The starting design is an antibody Fv modelled against an RNA methyltransferase from Rhodobacterales. Its VH loops cover a patch rich in methionine and phenylalanine, while its VL loops meet a charged loop alongside.

Target: MAYDESHAALLRADLAALPGVTEQRMFGGLFFLQNGNMLAGASGRGGGMVRVGPDAMSAALRIEGASQVEMGRRRMKGFVSLDAEAMADDSRRRQLVSMARAFVATLPPKA

Starting design: VH: QVQLVQSGAEVKKPGASVKVSCKASGYNFRFDIIHWVRQAPGQGLEWMGYIMDFLDEKNYHQNFKDRVTMTRDTSISTAYMELSRLRSDDTAVYYCARLLSEDFVGIGLGPWGQGTTVTVSS VL: DIVMSQSPSSLSASVGDRVTITCKSSQSLYHSKYNKDLLAWYQQKPGKSPKLLIYWGSTRESGVPDRFSGSGSGTDFTLTISSLQPEDFATYYCQQLSDDVTFGQGTKLEIK

Here is the predicted structure of the unmutated complex.
């Protein structure tokens, strides 16, 4: 396993009341999907990742320990990584998860 | 254990199209990024592009973007690469490969499919 | 495209020899956010699919023998095989993942 189980437990607790949530191992981490859409995950690089969507990026990036997800030189628009300190901070993590819940709720369900 | 199994060899005439399949076994790869790479006889590896269907993204190398279509059928864990308007210099072994990554930080390609030989001759 | 240049294009060596293969990219492969060089090495035997050996410039993939090592950073990378075995005669490719994907032209390693 390449992800921190304590980070997965924090996200699981944050998302416990949300309907339609499933867990999926991918990208070396453990990700939470709502109705088939990626929402958040315990990262394979020791932190976390959240899908806040393009409109929320500016607000998300102002949170200390949050940064733009990149695939090589390609910016993965709408994706924010959290370092381990941001994941451990309930306030910072929950703000980002809240943005992700708001964005993913706008997406059509995936089969 | 993840395996990628590709469709069998194809012989085509110039101007035709070919559609190569790549099926995952042992795991559903609908959340993976699948790359396609070809290798002409005696030549090196040539990257064609990838499909990341779960984020509705496809990325084709400019040498192929007008002739290639990459698709997936997640219900049968299969990716497809279709190349149209075939020419003799499209004769090659075509590979699918899974992107290994941590949080999109690319590691490399693997596992690879076994390859599909496509021969284009008049 | 980032151009990947391998040297040499081919070489002959004997079992037990130490071999180095170099790879130079036209642009830096270093990713400052992740502190990684996005460079991989592959081995390909005739009629077979490529096999990943080394990633992030110097990290050995699981199951790859210790005699394979990667070094270098930025634009200049080296694959070293410290003591050639009969099964190591193959073609070797470097690959960048910094800006899409580009492979080097390959280095064919033949028995002397």
């Amino acid at each position: 396993m390449a992800y921190d189980e304590s980070h997965a437990a924090l996200l699981r607790a944050d998302l416990a009341a949300l309907p339609g949530v499933t867990e999926q191992r991918m990208f070396g981490g453990l990700f939470f999907l709502q109705n088939g859409n990626m929402l958040a995950g315990a990262s394979g690089r020791g932190g976390g990742m959240v899908r806040v969507g393009p409109d929320a990026m500016s607000a998300a990036l102002r949170i200390e320990g949050a940064s733009q997800v990149e695939m090589g030189r390609r910016r993965m628009k709408g994706f924010v990584s959290l370092d381990a300190e941001a994941m451990a901070d309930d306030s910072r993590r929950r703000q980002l998860v809240s943005m992700a819940r708001a964005f993913v709720a706008t997406l059509p369900p995936k089969a | 254990q993840v395996q990628l199994v590709q469709s069998g060899a194809e012989v085509k005439k110039p101007g035709a199209s070919v559609k190569v399949s790549c099926k995952a076994s042992g795991y559903n790869f609908r959340f993976d990024i699948i790359h396609w790479v070809r290798q002409a006889p005696g030549q090196g590896l040539e990257w064609m592009g990838y499909i990341m269907d779960f984020l509705d993204e496809k990325n084709y190398h400019q040498n192929f973007k007008d002739r290639v279509t990459m698709t997936r059928d997640t219900s049968i864990s299969t990716a497809y690469m279709e190349l149209s308007r075939l020419r003799s210099d499209d004769t090659a072994v075509y590979y699918c490969a899974r992107l290994l990554s941590e949080d999109f930080v690319g590691i490399g390609l693997g596992p690879w499919g076994q390859g599909t030989t496509v021969t284009v001759s008049s | 495209d980032i151009v990947m240049s391998q040297s040499p294009s081919s070489l002959s060596a004997s079992v037990g020899d130490r071999v180095t293969i170099t790879c130079k990219s036209s642009q830096s492969l270093y990713h400052s956010k992740y502190n990684k060089d996005l460079l991989a090495w592959y081995q390909q035997k005739p009629g077979k699919s490529p096999k990943l050996l080394i990633y992030w410039g110097s990290t050995r993939e699981s199951g790859v023998p210790d005699r394979f090592s990667g070094s270098g950073s930025g634009t200049d990378f080296t694959l070293t095989i410290s003591s050639l075995q009969p099964e190591d005669f193959a073609t070797y490719y470097c690959q960048q993942l910094s800006d899409d994907v580009t492979f080097g032209q390959g280095t064919k390693l033949e028995i002397k």

The structures and all effects described here are computed predictions of the interface, not measurements. Numbering is sequential along each chain; binder residues are marked VH or VL, and unmarked residues are the target's.

VH Phe104, in CDR-H3, rests among Phe27, Met49, Val69, Met71 and Met76, while CDR-L1 and CDR-L3 follow the stretch from Glu70 to Arg73. Both chains reach Arg45. Each step mutates the best design so far, called the parent.

The first step changes VH Tyr27, which has no lasting target contact, to Arg, and VH Phe104, in the hydrophobic patch, to Ile. With these mutations, the binder is expected to bind about as tightly, and the parent stays. The isoleucine reaches only Met71, but gains elsewhere, including a salt bridge from VH Asp56 to Arg51, may compensate.

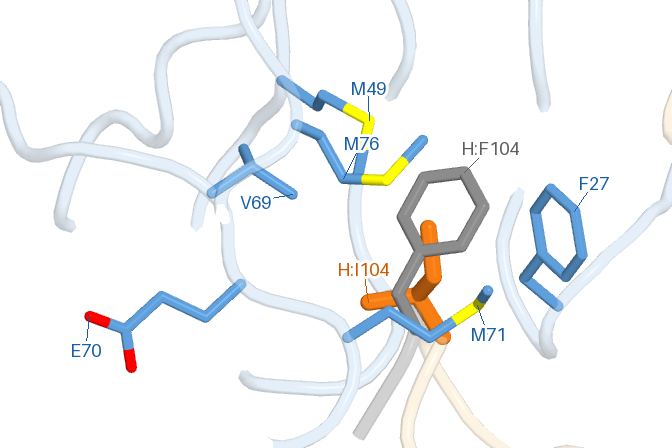
VH Phe104 (gray) to Ile (orange), with target residues including Phe27, Met49 and Met71 in blue. In every panel, a dashed line is a polar contact in that particular model; some don't hold up in repeat predictions, and the text doesn't count them.

VH Ser101, which grazes Phe27 and Gly28 from CDR-H3, is mutated to Leu. Computationally, this binder compares favorably with the parent and replaces it. The leucine lies against Phe27 and Met71, probably covering nonpolar surface that the small, polar serine leaves open.

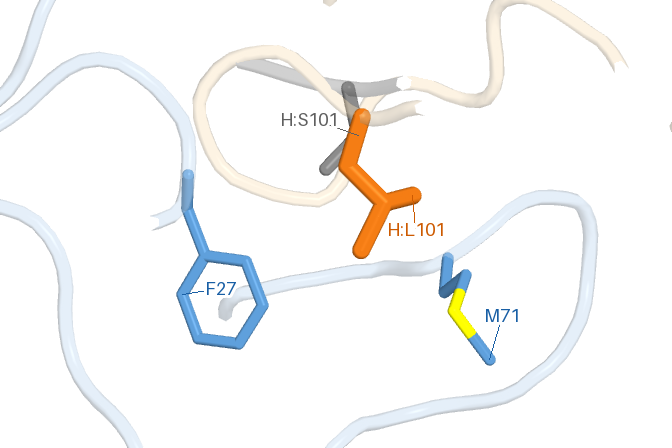
VH Ser101 to Leu, with Phe27 and Met71.

The next step takes VH Asp103 to Gln and VL Gln27 to Tyr. The aspartate hydrogen-bonds to Ser43 and the backbone of Gly44 and Arg45, and VL Gln27 to Arg73. Predicted binding goes down, and the pair is dropped. Of those bonds only the one to Gly44 survives, and the tyrosine merely leans on Arg73, so either loss could matter.

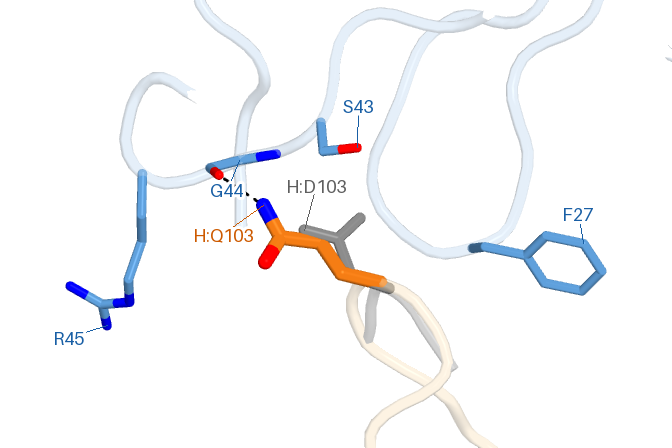
VH Asp103 to Gln, with Phe27, Ser43, Gly44 and Arg45.

VL Ser98, in CDR-L3, shares a backbone hydrogen bond with Arg73 and is mutated to Leu. The binder is expected to hold about as tightly, so the serine stays. Leucine keeps the bond, and its added contact with Gly72 and Arg73 apparently contributes little.

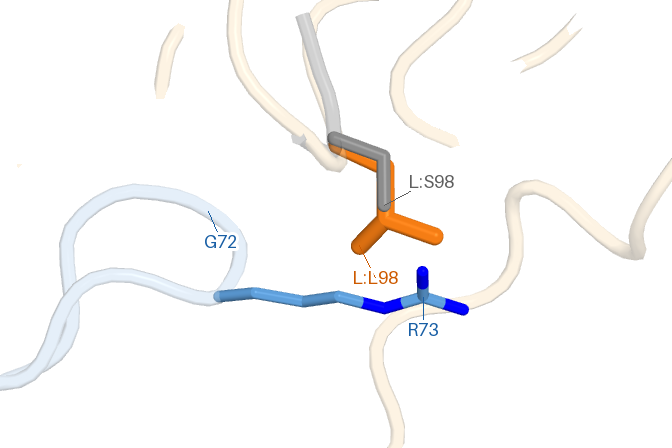
VL Ser98 to Leu, with Gly72 and Arg73.

In the hydrophobic patch, VH Leu101 and VH Phe104 both go to Met, along with VL Leu38 to Gly and VL Ser98 to Val, at sites that brush Gly72 and bond to Arg73, respectively. In the computation this binder compares unfavorably with the parent. VH Met101 preserves the leucine's contacts, but VH Met104 retains only Phe27 and Met49. Poorer filling of the patch is plausible, though not isolated.

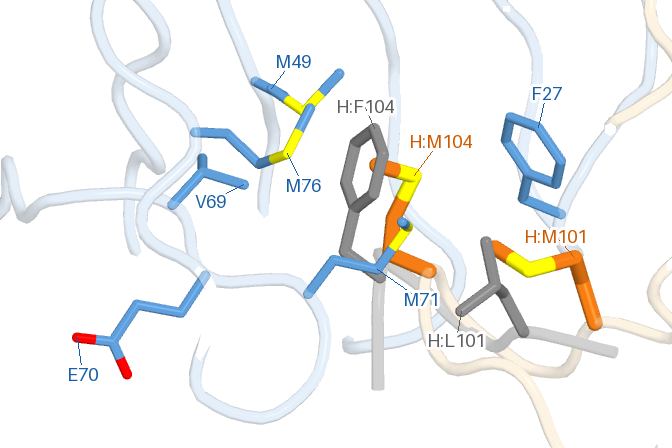
VH Phe104 and VH Leu101 to Met, with Phe27, Met49, Val69 and Met71.

Another step mutates VH Glu57, salt-bridged to Arg74, to Asp, and VH Leu101, against Phe27 and Met71, to Tyr. Modelled binding falls sharply. The bridge persists, whereas the tyrosine misses Met71, which suggests that a rigid ring fits here less well than leucine, although the shorter acid may share the cost.

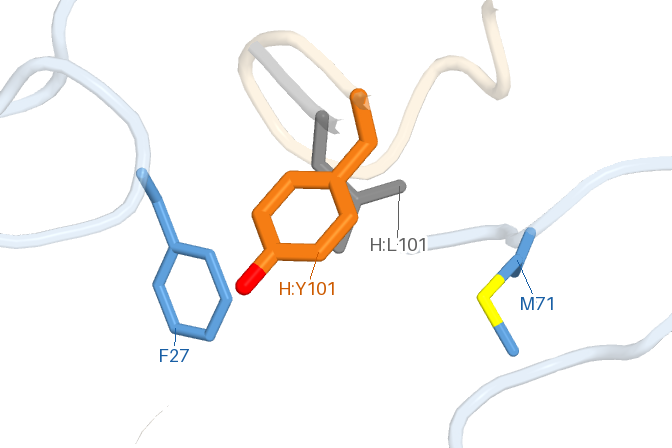
VH Leu101 to Tyr, with Phe27.

VH Met52 to Ala, VH Asp103 to Gly, VL His31 to Ser and VL Ser98 to Leu come together. The old residues meet, in order, Met76, Phe27 and the Ser43 to Arg45 segment, Glu70 and Gly72, and Arg73. The binder is expected to bind much as before, and the parent is retained. Alanine and serine lose touch with the target, while glycine keeps the backbone bond to Phe27. A new salt bridge from VH Asp56 to Arg51 may help, but the contacts do not fully explain this tolerance.

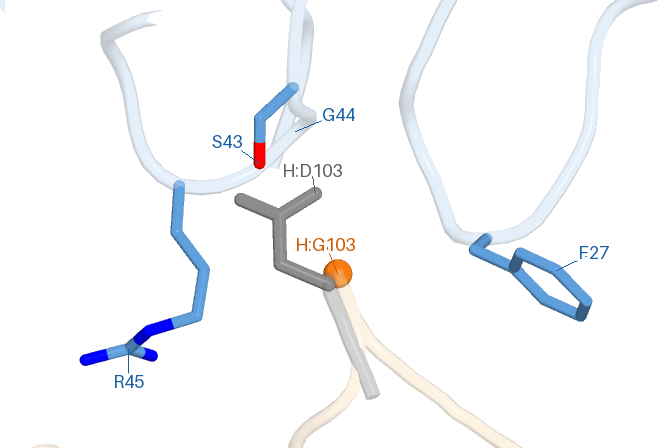
VH Asp103 to Gly, with Phe27, Ser43, Gly44 and Arg45.

VH Val105, which rests on Arg45, is mutated to Thr. Computationally, the two binders are comparable, and valine stays. The similarly sized threonine hydrogen-bonds to Arg45 while VL Tyr34 loses its bond to that residue, seemingly an even exchange.

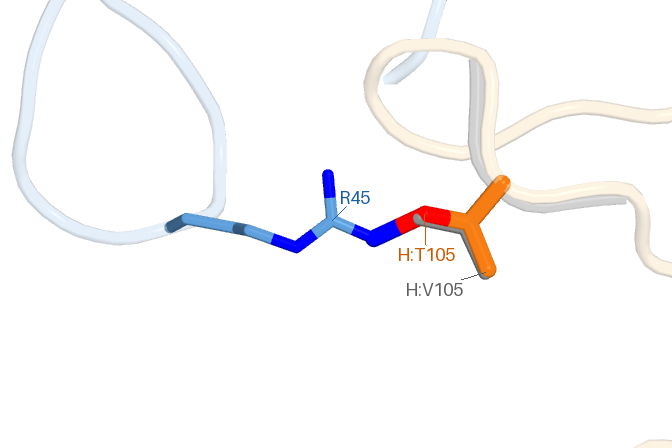
VH Val105 to Thr, with Arg45.

The following step combines VH Asp53 to Thr, VH Leu55 to Trp, VL Lys33 to Leu and VL Tyr34 to Asp. In the parent, the VH pair touches Lys110 and Phe79, and the VL pair Ser67, Gln68, Arg45 and Glu70. Predicted binding drops steeply. Tryptophan still meets Phe79 and the new aspartate pairs with Arg45, but threonine and leucine make no steady contact, and the bridge from VH Glu57 to Arg74 disappears. The scattered polar losses probably add up.

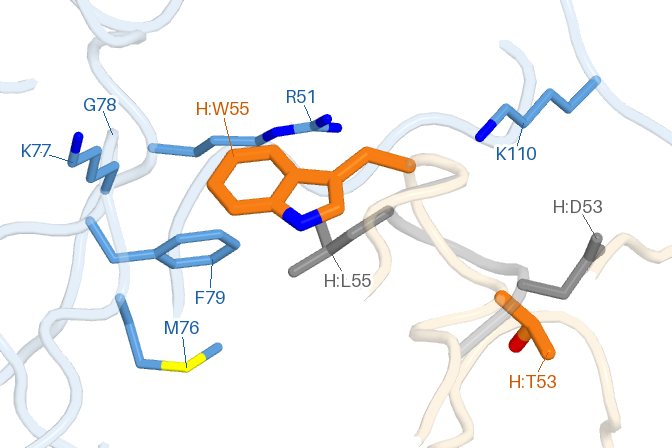
VH Leu55 to Trp and VH Asp53 to Thr, with Arg51, Phe79 and Lys110.

VH Phe104, seated among Phe27, Val69 and the methionines, is mutated to Arg. The computed comparison with the parent is very unfavorable. Arginine finds a hydrogen bond to Ser81 but gives up the ring's packing, and its charge is probably costly in such nonpolar surroundings.

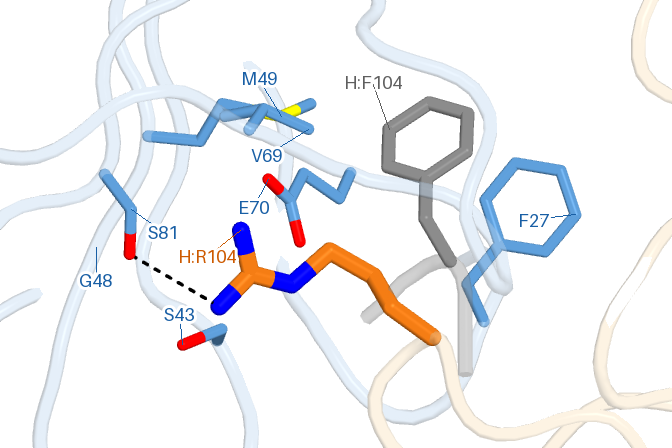
VH Phe104 to Arg, with Phe27, Met49, Val69 and Ser81.

Next come VH Leu101 to Ser, VL His31 to Tyr, VL Lys36 to Arg and VL Asp37 to Glu. The leucine covers Phe27 and Met71, the histidine bonds to Glu70 and Gly72, the lysine lies near Arg45, and the aspartate has no stable partner. Modelled binding goes down. Serine and tyrosine only skim the target, and arginine keeps a positive charge beside Arg45. Reversing the earlier gain at VH 101 likely explains part of the decline.

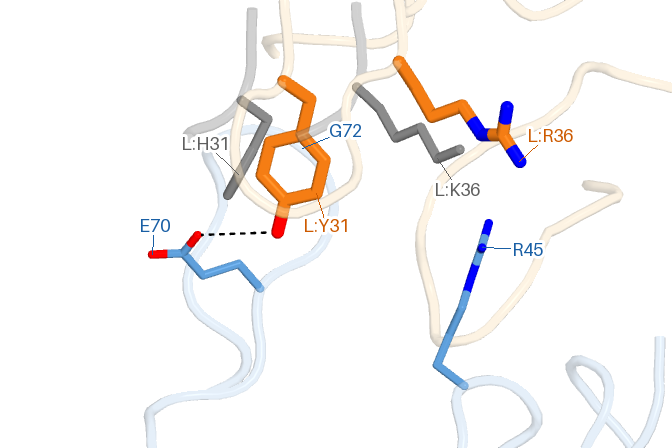
VL His31 to Tyr and VL Lys36 to Arg, with Arg45, Glu70 and Gly72.

Three neighbors of Arg45 then change, VH Glu102 to Asp, VH Asp103 to Gly and VL Lys36 to Glu, together with VL Ser98, the backbone partner of Arg73, to Tyr. With this set, the binder is expected to bind more tightly, and it becomes the parent. VL Glu36 forms a salt bridge with Arg45, VH Asp102 also reaches Met1, the glycine keeps its bond to Phe27, and the tyrosine lies along Arg73. Turning repulsion into attraction is an appealing explanation, but no single mutation can be credited.

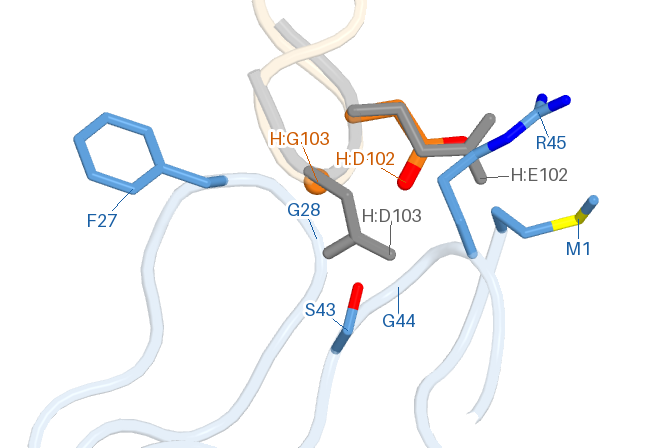
VH Asp103 to Gly and VH Glu102 to Asp, with Met1, Phe27 and Arg45.

VH Phe54, which touches Phe27 and Met38 from CDR-H2, is mutated to Val. Computationally, it binds comparably to the parent, which is kept. Valine instead contacts Phe79 and bonds through its backbone to Arg51, perhaps making up for the missing ring.

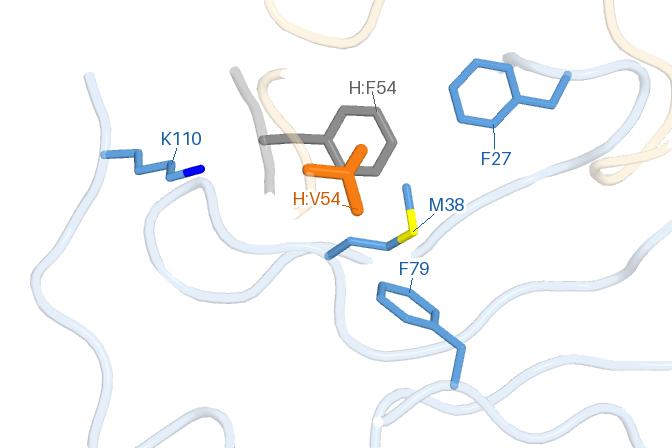
VH Phe54 to Val, with Phe27, Met38, Phe79 and Lys110.

VH Gly103, whose only contact is the backbone bond to Phe27, is mutated to Thr. Predicted binding declines, even though threonine keeps that bond and adds others to Phe27, Ser43 and Gly44. The contacts do not explain this; a branched side chain may strain the loop.

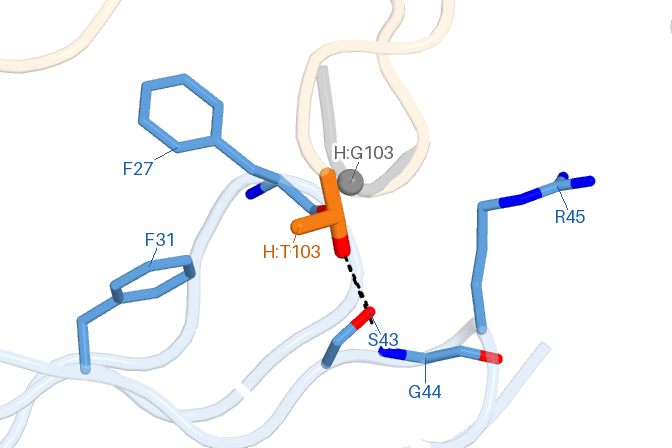
VH Gly103 to Thr, with Phe27, Ser43, Gly44 and Arg45.

A further step takes VH Asp102 to Glu and VL Glu36 to Arg, both at Arg45, along with VL His31, at Glu70 and Gly72, to Tyr, and the noncontacting VL Ser58 to Asn. The binder is expected to bind far less tightly. Although VH Glu102 pairs with Arg45, VL Arg36 puts a like charge back beside it, VL Tyr31 misses Gly72, and VL Tyr34 lets go of Glu70. Repulsion and a loosened CDR-L1 may both contribute.

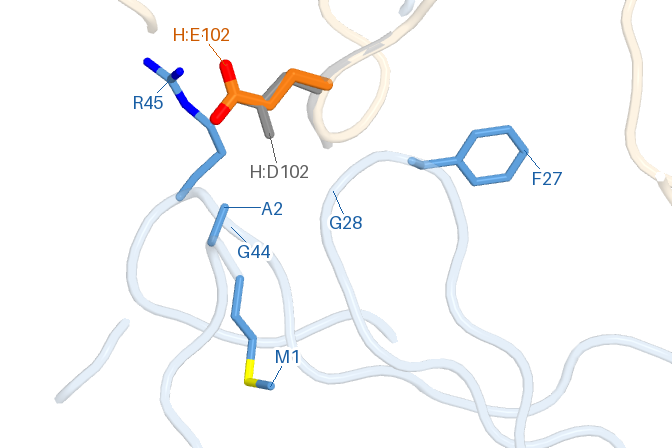
VH Asp102 to Glu, with Met1, Phe27 and Arg45.

VH Gly106, without a steady contact, and VL Tyr98, against Arg73, are both mutated to Leu. The computation favors this binder over the parent, and both mutations are carried forward. VH Leu106 reaches Met71, VH Phe104 regains Met71 and adds the target's Phe31 while leaving Met76, and VL Leu98 covers Gly72 and Arg73. Fuller packing around Met71 is a likely reason, though the two effects are not separated.

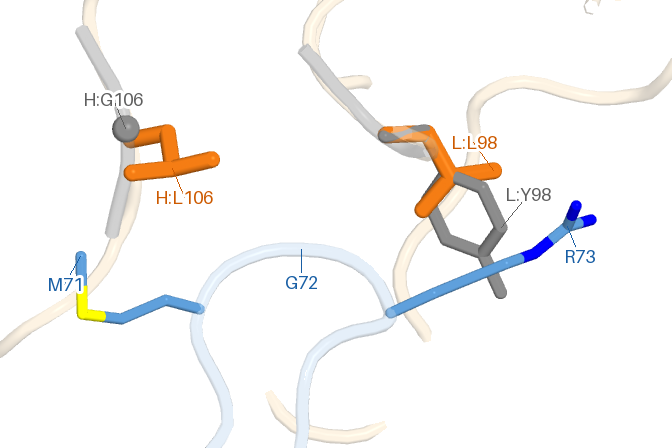
VL Tyr98 and VH Gly106 to Leu, with Met71, Gly72 and Arg73.

VH Arg30 to Phe is then combined with VL His31 to Asn, VL Glu36 to Gln and VL Trp56 to Tyr. The arginine bonds to the backbone of Gly36 and Ala111, the histidine to Glu70 and Gly72, and the other two hold Arg45. Modelled binding goes down markedly. Phenylalanine finds no partner, asparagine keeps only the Gly72 bond, and glutamine and tyrosine scarcely reach Arg45, so lost polar anchoring is the probable cause.

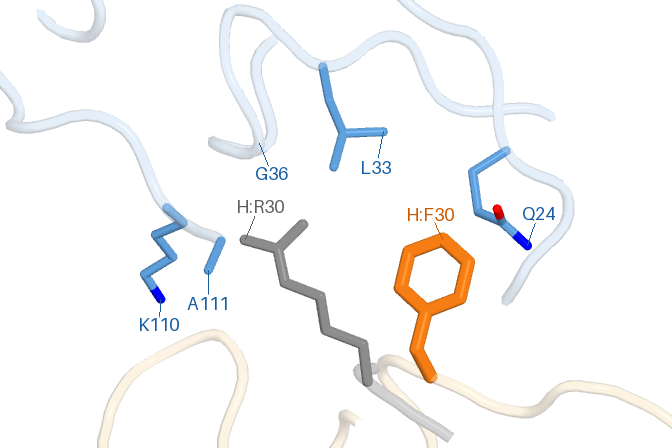
VH Arg30 to Phe, with Gln24, Gly36, Lys110 and Ala111.

The best design overall carries VH Leu101, VH Asp102, VH Gly103, VH Leu106, VL Glu36 and VL Leu98. It is predicted to bind far better than the start, with a confidently modelled interface.

Final design: VH: QVQLVQSGAEVKKPGASVKVSCKASGYNFRFDIIHWVRQAPGQGLEWMGYIMDFLDEKNYHQNFKDRVTMTRDTSISTAYMELSRLRSDDTAVYYCARLLLDGFVLIGLGPWGQGTTVTVSS VL: DIVMSQSPSSLSASVGDRVTITCKSSQSLYHSKYNEDLLAWYQQKPGKSPKLLIYWGSTRESGVPDRFSGSGSGTDFTLTISSLQPEDFATYYCQQLLDDVTFGQGTKLEIK

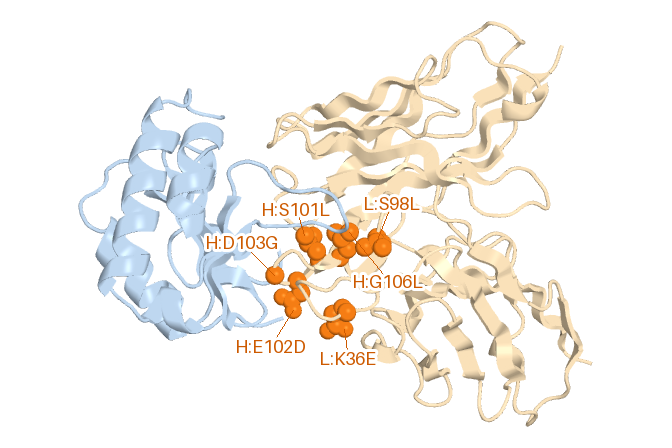
The whole final complex, with the target pale blue, the binder pale orange and side chains that differ from the start as orange spheres.

Against this target, the predictions favor a nonpolar CDR-H3 over Phe27 and Met71. Leucine at VH 101 is the one gain shown in isolation, and it is joined by phenylalanine at VH 104 and leucine at VH 106. Around this core they favor acids facing the target's arginines: VL Glu36 at Arg45, VL Asp99 at Arg73 and VH Glu57 at Arg74. Backbone bonds from VH 103 to Phe27 and VL 98 to Arg73 persist through every substitution there, with glycine sufficient at the former, while VH 54 and VH 105 each accept an alternative.

The predictions disfavor arginine at VH 104 and threonine at VH 103. Less certainly, since the evidence comes from combined mutations, they also disfavor tyrosine at VH 101, a positive charge beside Arg45, and stripping polar contacts from CDR-L1 and the flanking VH loops together. Extra hydrogen bonds alone do not ensure better predicted binding.